The target is a HAD family hydrolase from a Micrarchaeota archaeon.

Target sequence: MVTMLFIFDFDSTLVNLDIPWGEVRKEIIAYGESEGFDIDPENHLVTISNHISDTPERKAEVDRIFRKYEKKAVEEGKFTVYAPTVPILSTLRNMGHKVAIASNNTEHTIKEILEAGEIPADAIRGRTSVERPKPFGDMINSLMEEFSSPKGETFMIGDNFWDEGAGAAAGIKTFIIKPGTLDISLFEGIL

Starting binder sequence: MTEEEKKEAFKEKFQKALENPEKEEKLSKLLKAPGVFQALKHEEKQMDYDEAVELYKENGVDLDD

Predicted complex (target, then binder):
């Protein structure tokens, strides 16, 4: 029996994290205005956030604001574990395979949700675990090294072109699914 | 263009940006900012692929060249 490594994106693939984006937006705009920026409230949040993050100090405060809402959502249980998540990951592990998570969330957020949702995983990599997040291959390469898993027995599963890019950068096969639609039949040709 | 053709065009542009050292560095910096990354992921789901190309350009990553 060949042990395989299945690497999953977290957000939109295994869980959904409910961030109150309207509140985040209000606080980011208020911060930028307090720092002297003239902010067009019709701009995209990412553009506003990137624009006001022009010094290390402002970048840190913008990051703190986003992390605050992320932490609060986790603490308040504002996330949903998709129905297929636990059964499929458990099935793969019961077959003797390794299951890992490669997410651009922090390791802390991933760990908290894994514990709360009783989601089985053999390893995690967050944006804080590596030099470059997805779509770079750093997370996947690190996981392949940890498990001594060859490229032909390692698979990436996600919902976005960042996941596809990470898989391509690491030289492994990638499965792209619609959010929350993970199904064991996806692996029919390899199990 | 169909939605599938737009998706493939965006994917190609993104992959080419990862191969360009200057664009790769700009993209890495954008994606490493934790709050900015989460906002990008959220907002990208709200737009079509042509709008996503413009969003990256607004943030310093020109995917069109």
């Amino acid at each position: 029996m060949v042990t395989m490594l299945f690497i999953f994106d977290f957000d939109s693939t295994l869980v959904n994290l409910d961030i109150p984006w309207g509140e985040v937006r209000k606080e980011i705009i208020a911060y930028g205005e307090s720092e002297g920026f003239d902010i067009d409230p019709e701009n995209h949040l990412v553009t506003i956030s990137n624009h006001i993050s022009d010094t290390p100090e402002r970048k840190a405060e913008v990051d703190r604001i986003f992390r605050k809402y992320e932490k609060k959502a986790v603490e308040e249980g504002k996330f949903t574990v998709y129905a297929p998540t636990v059964p499929i990951l458990s099935t793969l592990r019961n077959m003797g395979h390794k299951v890992a998570i490669a997410s651009n969330n922090t390791e802390h957020t991933i760990k908290e949700i894994l514990e709360a949702g009783e989601i089985p995983a053999d390893a995690i990599r967050g944006r804080t675990s590596v030099e470059r997040p997805k779509p770079f291959g750093d997370m996947i390469n690190s996981l392949m090294e940890e498990f001594s898993s060859p490229k032909g027995e390692t698979f990436m599963i996600g919902d976005n072109f960042w996941d596809e890019g990470a898989g391509a950068a690491a030289g492994i096969k990638t499965f792209i699914i619609k959010p929350g639609t993970l199904d064991i039949s996806l692996f029919e040709g390899i199990l | 263009m169909t939605e599938e053709e737009k998706k493939e065009a965006f994917k190609e542009k993104f992959q080419k940006a990862l191969e360009n050292p200057e664009k790769e560095e700009k993209l890495s910096k954008l994606l490493k900012a934790p709050g900015v990354f989460q906002a990008l992921k959220h907002e990208e789901k709200q737009m079509d692929y042509d709008e996503a190309v413009e969003l990256y350009k607004e943030n310093g990553v020109d995917l069109d060249d």

All structures and outcomes here are computed predictions, not measurements, and real binding may differ.

## Design 1

Q: How does the starting binder, the initial baseline, respond to p.Gln38His and p.Tyr56Phe?

A: It ranks lower, so neither replacement is kept. In binder helix 3, Gln38 hydrogen-bonds to target Glu70 and Asn105, whereas His38 keeps only the Glu70 bond. In helix 4, Phe56 lacks the hydroxyl needed to bond with target Trp162. Either lost bond could be responsible.

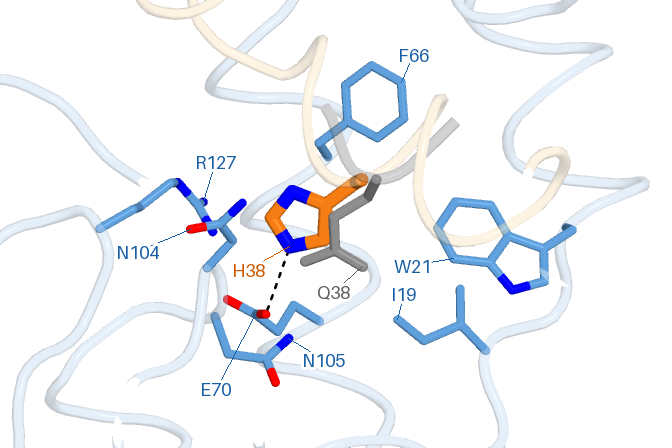
Binder p.Gln38His, with the old side chain gray, the new one orange, and target residues including Trp21, Glu70 and Asn105 blue. The close-ups each come from a single predicted structure, whose polar contacts are dashed; only those that persist from model to model count as bonds in the text.

## Design 2

Q: What follows from p.Gln15Lys and p.Leu31Val?

A: The rank is about the same, and the baseline stays. Binder position 15, in helix 1, has little contact to lose. In helix 2, the shorter Val31 gives up target Trp162 but keeps Pro135 and adds Pro133 and Phe136, possibly an even trade.

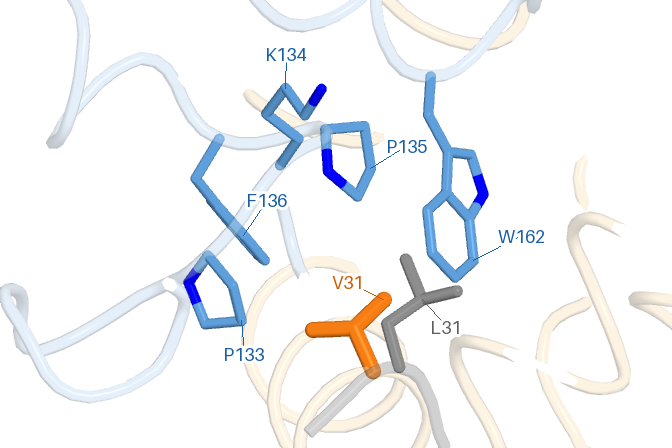
Binder p.Leu31Val beside target Pro133, Pro135, Phe136 and Trp162.

## Design 3

Q: What do p.Lys41Val and p.Leu55Tyr do?

A: The design ranks far lower, with no reliable placement on the target, and is dropped. In the baseline, binder Lys41 lies against target Trp162 and hydrogen-bonds to the Asp11 backbone. Valine lacks that reach and donor group, although tyrosine might also crowd target His44 and Val46, where binder Leu55 rests.

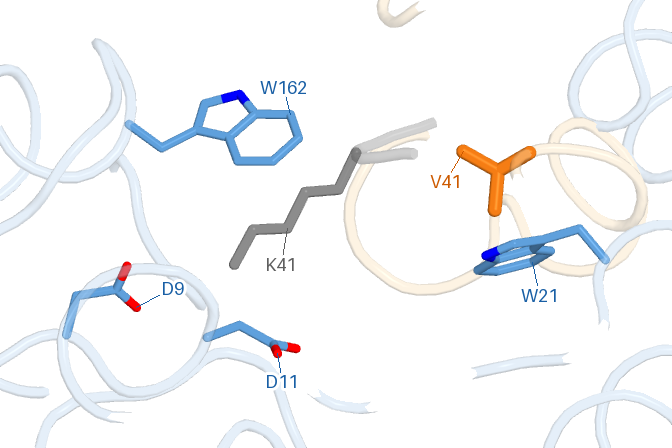
Binder p.Lys41Val overlaid on the baseline pose, near target Asp9, Asp11 and Trp162.

## Design 4

Q: How do p.Phe14Tyr and p.Val36Ala fare?

A: The modelled interface deteriorates sharply, leaving the pose uncertain, and both are discarded. Binder Phe14 sits among target Pro135, Phe161 and Trp162, a nonpolar patch that may not suit a hydroxyl. Alanine also trims the side chain with which binder Val36 meets target Ser49.

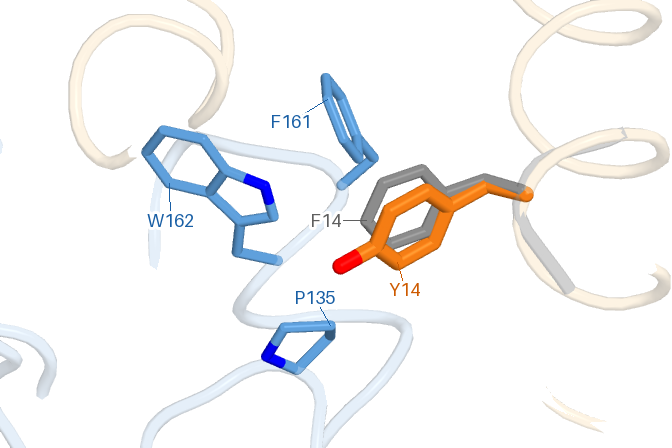
Binder p.Phe14Tyr overlaid on the baseline pose, near target Pro135, Phe161 and Trp162.

## Design 5

Q: What happens with p.Leu18Met and p.Gly35Phe?

A: The design ranks higher and becomes the baseline. Binder Gly35, in helix 3, only grazes the target, while Phe35 sets a ring against target Phe66. In binder helix 1, Met18 keeps target Pro135 but loses Phe136. Added nonpolar burial is a plausible cause, though neither replacement is tested alone.

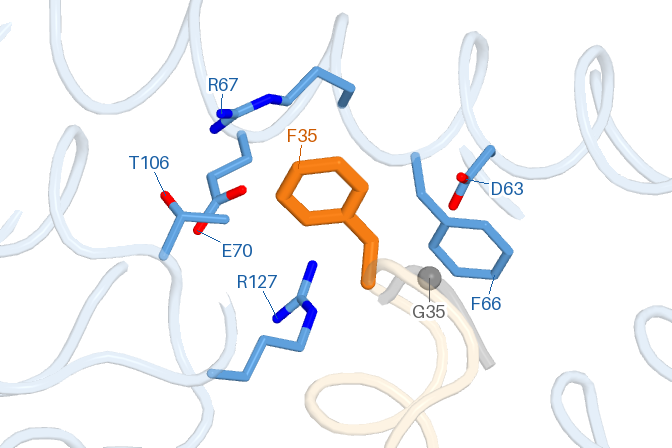
Binder p.Gly35Phe beside target Asp63, Phe66 and Glu70.

## Design 6

Q: Where do p.Pro34Tyr and p.Asn59Val leave the binder?

A: It ranks far lower, without a dependable pose, so the baseline holds. Binder Pro34 occupies a loop against target Asp63, and Asn59 hydrogen-bonds to target Thr47 and Asn50. Valine's side chain cannot make those bonds, and removing proline may loosen the loop.

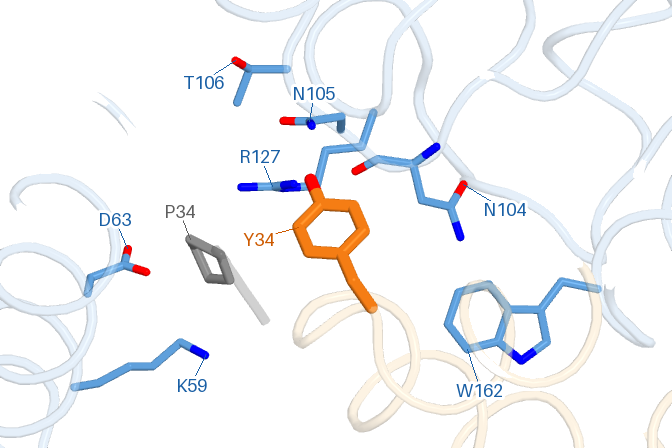
Binder p.Pro34Tyr overlaid on the baseline pose, near target Asp63 and Arg127.

## Design 7

Q: What is the effect of p.Leu55Gln and p.Tyr56Phe, both in helix 4?

A: The modelled interface deteriorates greatly, and neither is retained. Binder Gln55 still touches target His44 and gains a hydrogen bond to Thr47, but binder Phe56 loses the bond to target Trp162 and nearly all contact with it. Design 1 shares this lost bond, which suggests that the hydroxyl matters.

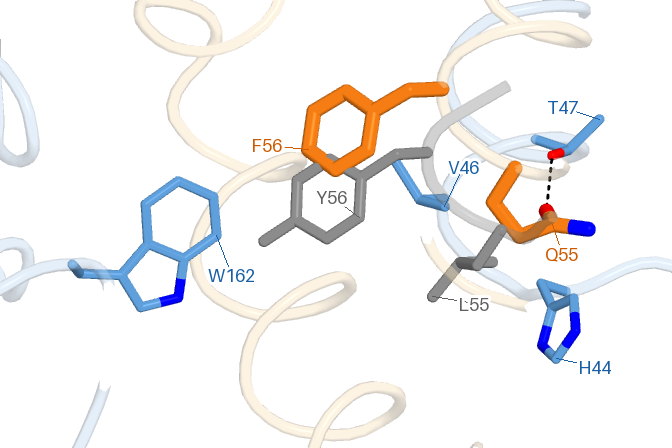
Binder p.Leu55Gln and p.Tyr56Phe beside target His44, Val46, Thr47 and Trp162.

## Design 8

Q: How does a design with p.Phe14Met and p.Ser28Ile compare?

A: The modelled interface improves, and both replacements join the baseline. In binder helix 2, Ser28 touches only target Phe136, whereas Ile28 also reaches Arg132. Binder Met14 keeps target Phe161 but releases Trp162. The larger nonpolar surface of isoleucine may explain the gain, though methionine could contribute.

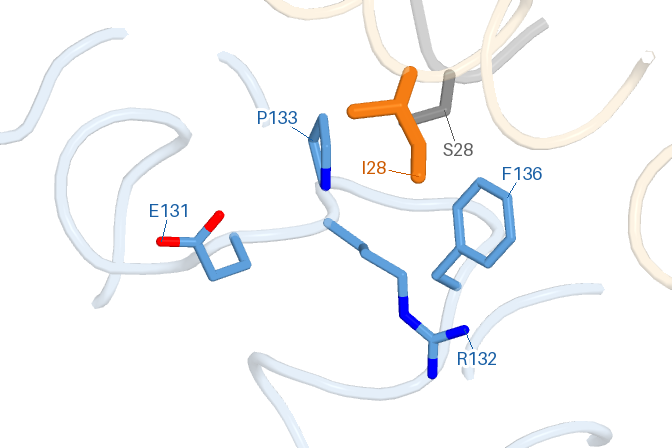
Binder p.Ser28Ile beside target Arg132, Pro133 and Phe136.

## Design 9

Q: What comes of the adjacent replacements p.Leu27Phe and p.Ile28Met?

A: The design ranks far lower and is set aside. Both positions keep their target partners, and Met28 adds target Pro133. However, binder Lys32 loses target Pro133 and its bond to the Val130 backbone, while binder Met14 loses target Phe161. The new side chains may be displacing their neighbours.

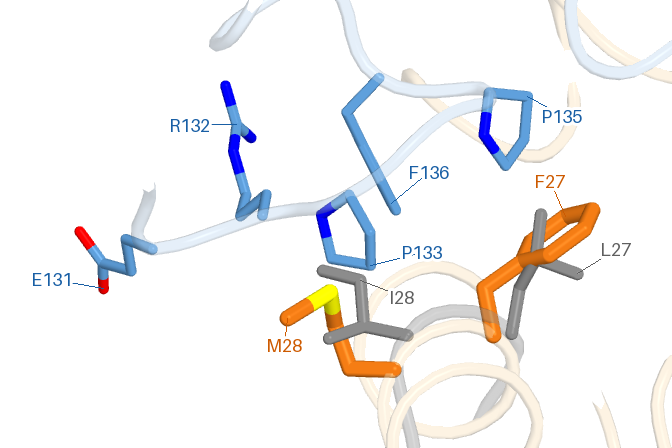
Binder p.Leu27Phe and p.Ile28Met beside target Arg132, Pro133 and Phe136.

## Design 10

Q: What changes with p.Phe37Tyr and p.Tyr56Val?

A: This pair ranks lower, leaving the baseline in place. Binder Tyr37, in helix 3, gains a hydrogen bond to target Asp11 but leaves Trp162. That tryptophan also loses its contact with binder Lys41 and its bond to position 56, although Val56 touches it. Poorer engagement of the tryptophan may outweigh the new bond.

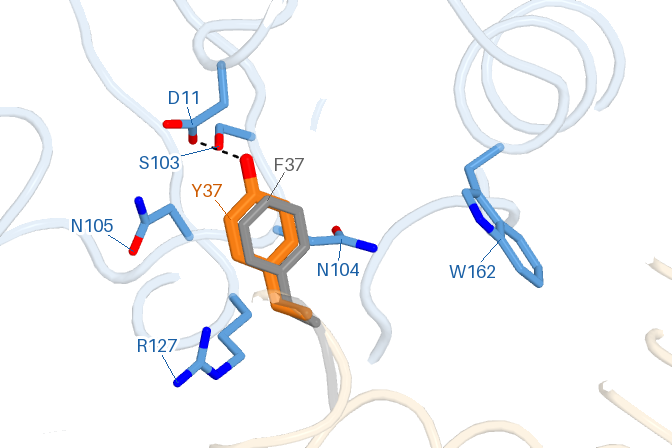
Binder p.Phe37Tyr beside target Asp11, Asn104, Asn105 and Trp162.

## Design 11

Q: How do p.Ile28Val and p.Phe35Gly affect the rank?

A: It hardly moves, and the baseline is retained. Binder Val28 preserves the contacts with target Arg132 and Phe136. Gly35 gives up the ring that by now lies against target Ser49, Asn50, Val62 and Phe66. The contacts do not explain why this costs so little, a caution against crediting Phe35 alone for design 5.

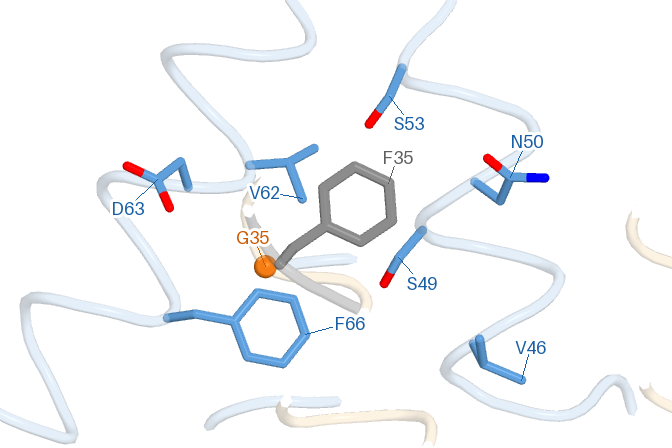
Binder p.Phe35Gly beside target Ser49, Asn50, Val62 and Phe66.

## Design 12

Q: What results from p.Glu24Leu and p.Lys32Trp in helix 2?

A: The design ranks much lower, cannot be placed with confidence, and is dropped. Binder Glu24 forms a salt bridge with target Arg132, which leucine cannot do. Binder Lys32 bonds to the target Val130 backbone, where a rigid tryptophan may fit poorly.

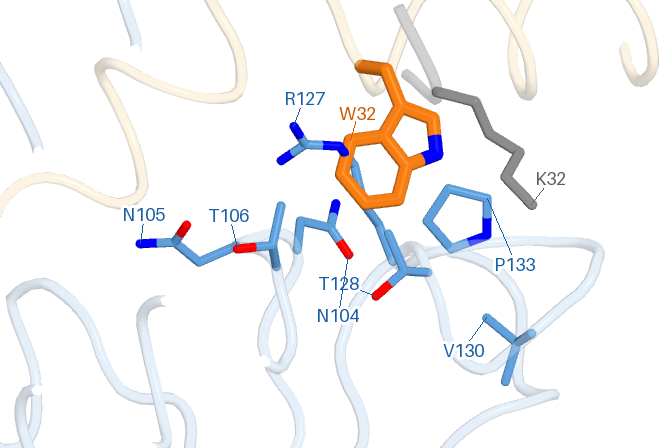
Binder p.Lys32Trp overlaid on the baseline pose, near target Arg127, Val130 and Pro133.

## Design 13

Q: What if the binder carries p.Pro34Arg and p.Gln38Asn?

A: The modelled interface deteriorates severely, no trustworthy pose emerges, and neither is kept. Binder Gln38 touches target Ile19 and Trp21 and bonds to Glu70, which the shorter asparagine may not reach. As in design 6, the binder also loses the loop proline beside target Asp63.

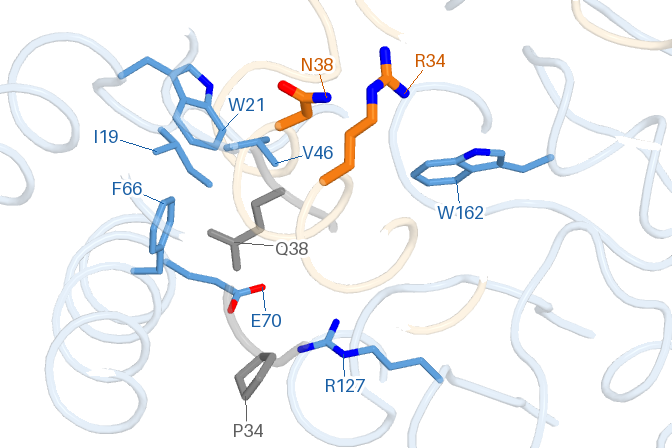
Binder p.Pro34Arg and p.Gln38Asn overlaid on the baseline pose, near target Trp21, Glu70 and Arg127.

## Design 14

Q: How does the binder take p.Glu24Lys and p.Glu43Lys?

A: It ranks far lower, with its position unresolved, so the baseline stands. Binder Lys24 would put a positive charge beside target Arg132, probably turning attraction into repulsion. In helix 3, binder Glu43 accepts backbone hydrogen bonds from target Leu45 and Val46, a role that lysine's side chain cannot fill.

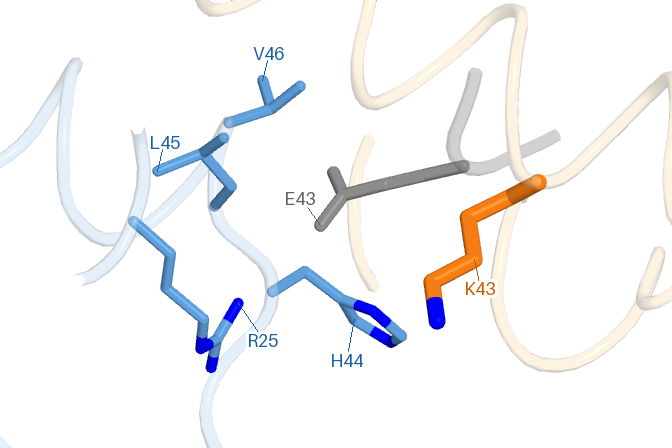
Binder p.Glu43Lys overlaid on the baseline pose, near target Arg25, His44, Leu45 and Val46.

## Design 15

Q: What is the outcome of p.Met18Trp and p.Glu43Asn?

A: The design ranks much lower, lacks a credible pose, and is not carried forward. Tryptophan may be too bulky where binder Met18 meets target Pro135 and Phe136. Asparagine, shorter than binder Glu43 and uncharged, may miss the backbone of target Leu45 and Val46.

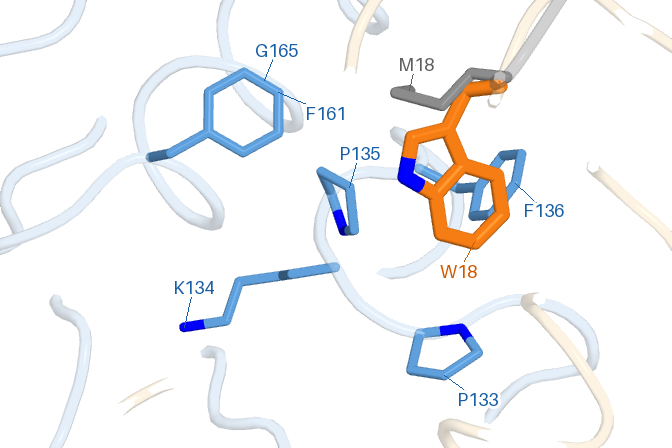
Binder p.Met18Trp overlaid on the baseline pose, near target Pro135, Phe136 and Phe161.

## What the predictions favor

Design 8 is the best overall. It carries p.Phe14Met, p.Leu18Met, p.Ser28Ile and p.Gly35Phe, ranks far higher than the start, and has a confidently predicted interface.

Final binder sequence: MTEEEKKEAFKEKMQKAMENPEKEEKLIKLLKAPFVFQALKHEEKQMDYDEAVELYKENGVDLDD

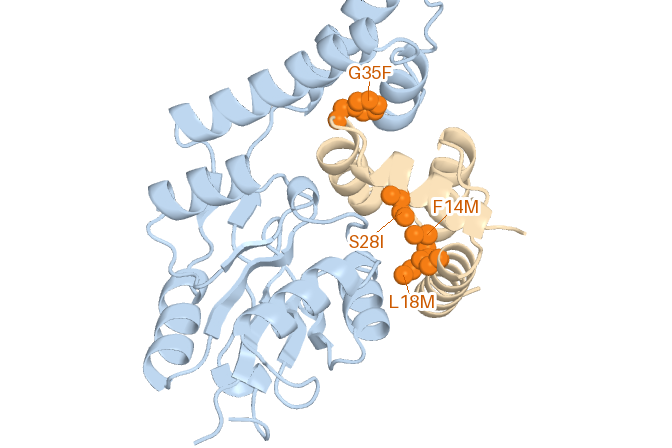
The final complex, with the target pale blue, the binder pale orange, and side chains that differ from the start as orange spheres.

The predictions favor keeping the polar anchors of binder helix 3: Gln38 for target Glu70, a long cationic Lys41 for target Asp9, Asp11 and Asp159, and an acidic Glu43 for the target backbone at Leu45 and Val46. Elsewhere they favor binder Glu24 opposite target Arg132, and hydrogen-bonding side chains at binder Lys32, Tyr56 and Asn59. Target Trp162 is a hub, met by binder Leu31, Phe37, Leu40, Lys41 and Tyr56.

Around these anchors, moderate nonpolar side chains fare best: methionine at binder positions 14 and 18, and isoleucine or valine at 28, together covering target Pro135, Phe136 and Phe161. A ring at binder position 35 appears optional. Because every replacement comes paired, these preferences remain inferences. The predictions argue against larger aromatics at binder positions 18, 27 and 32, removing binder Pro34, and sacrificing established hydrogen bonds or salt bridges for extra packing.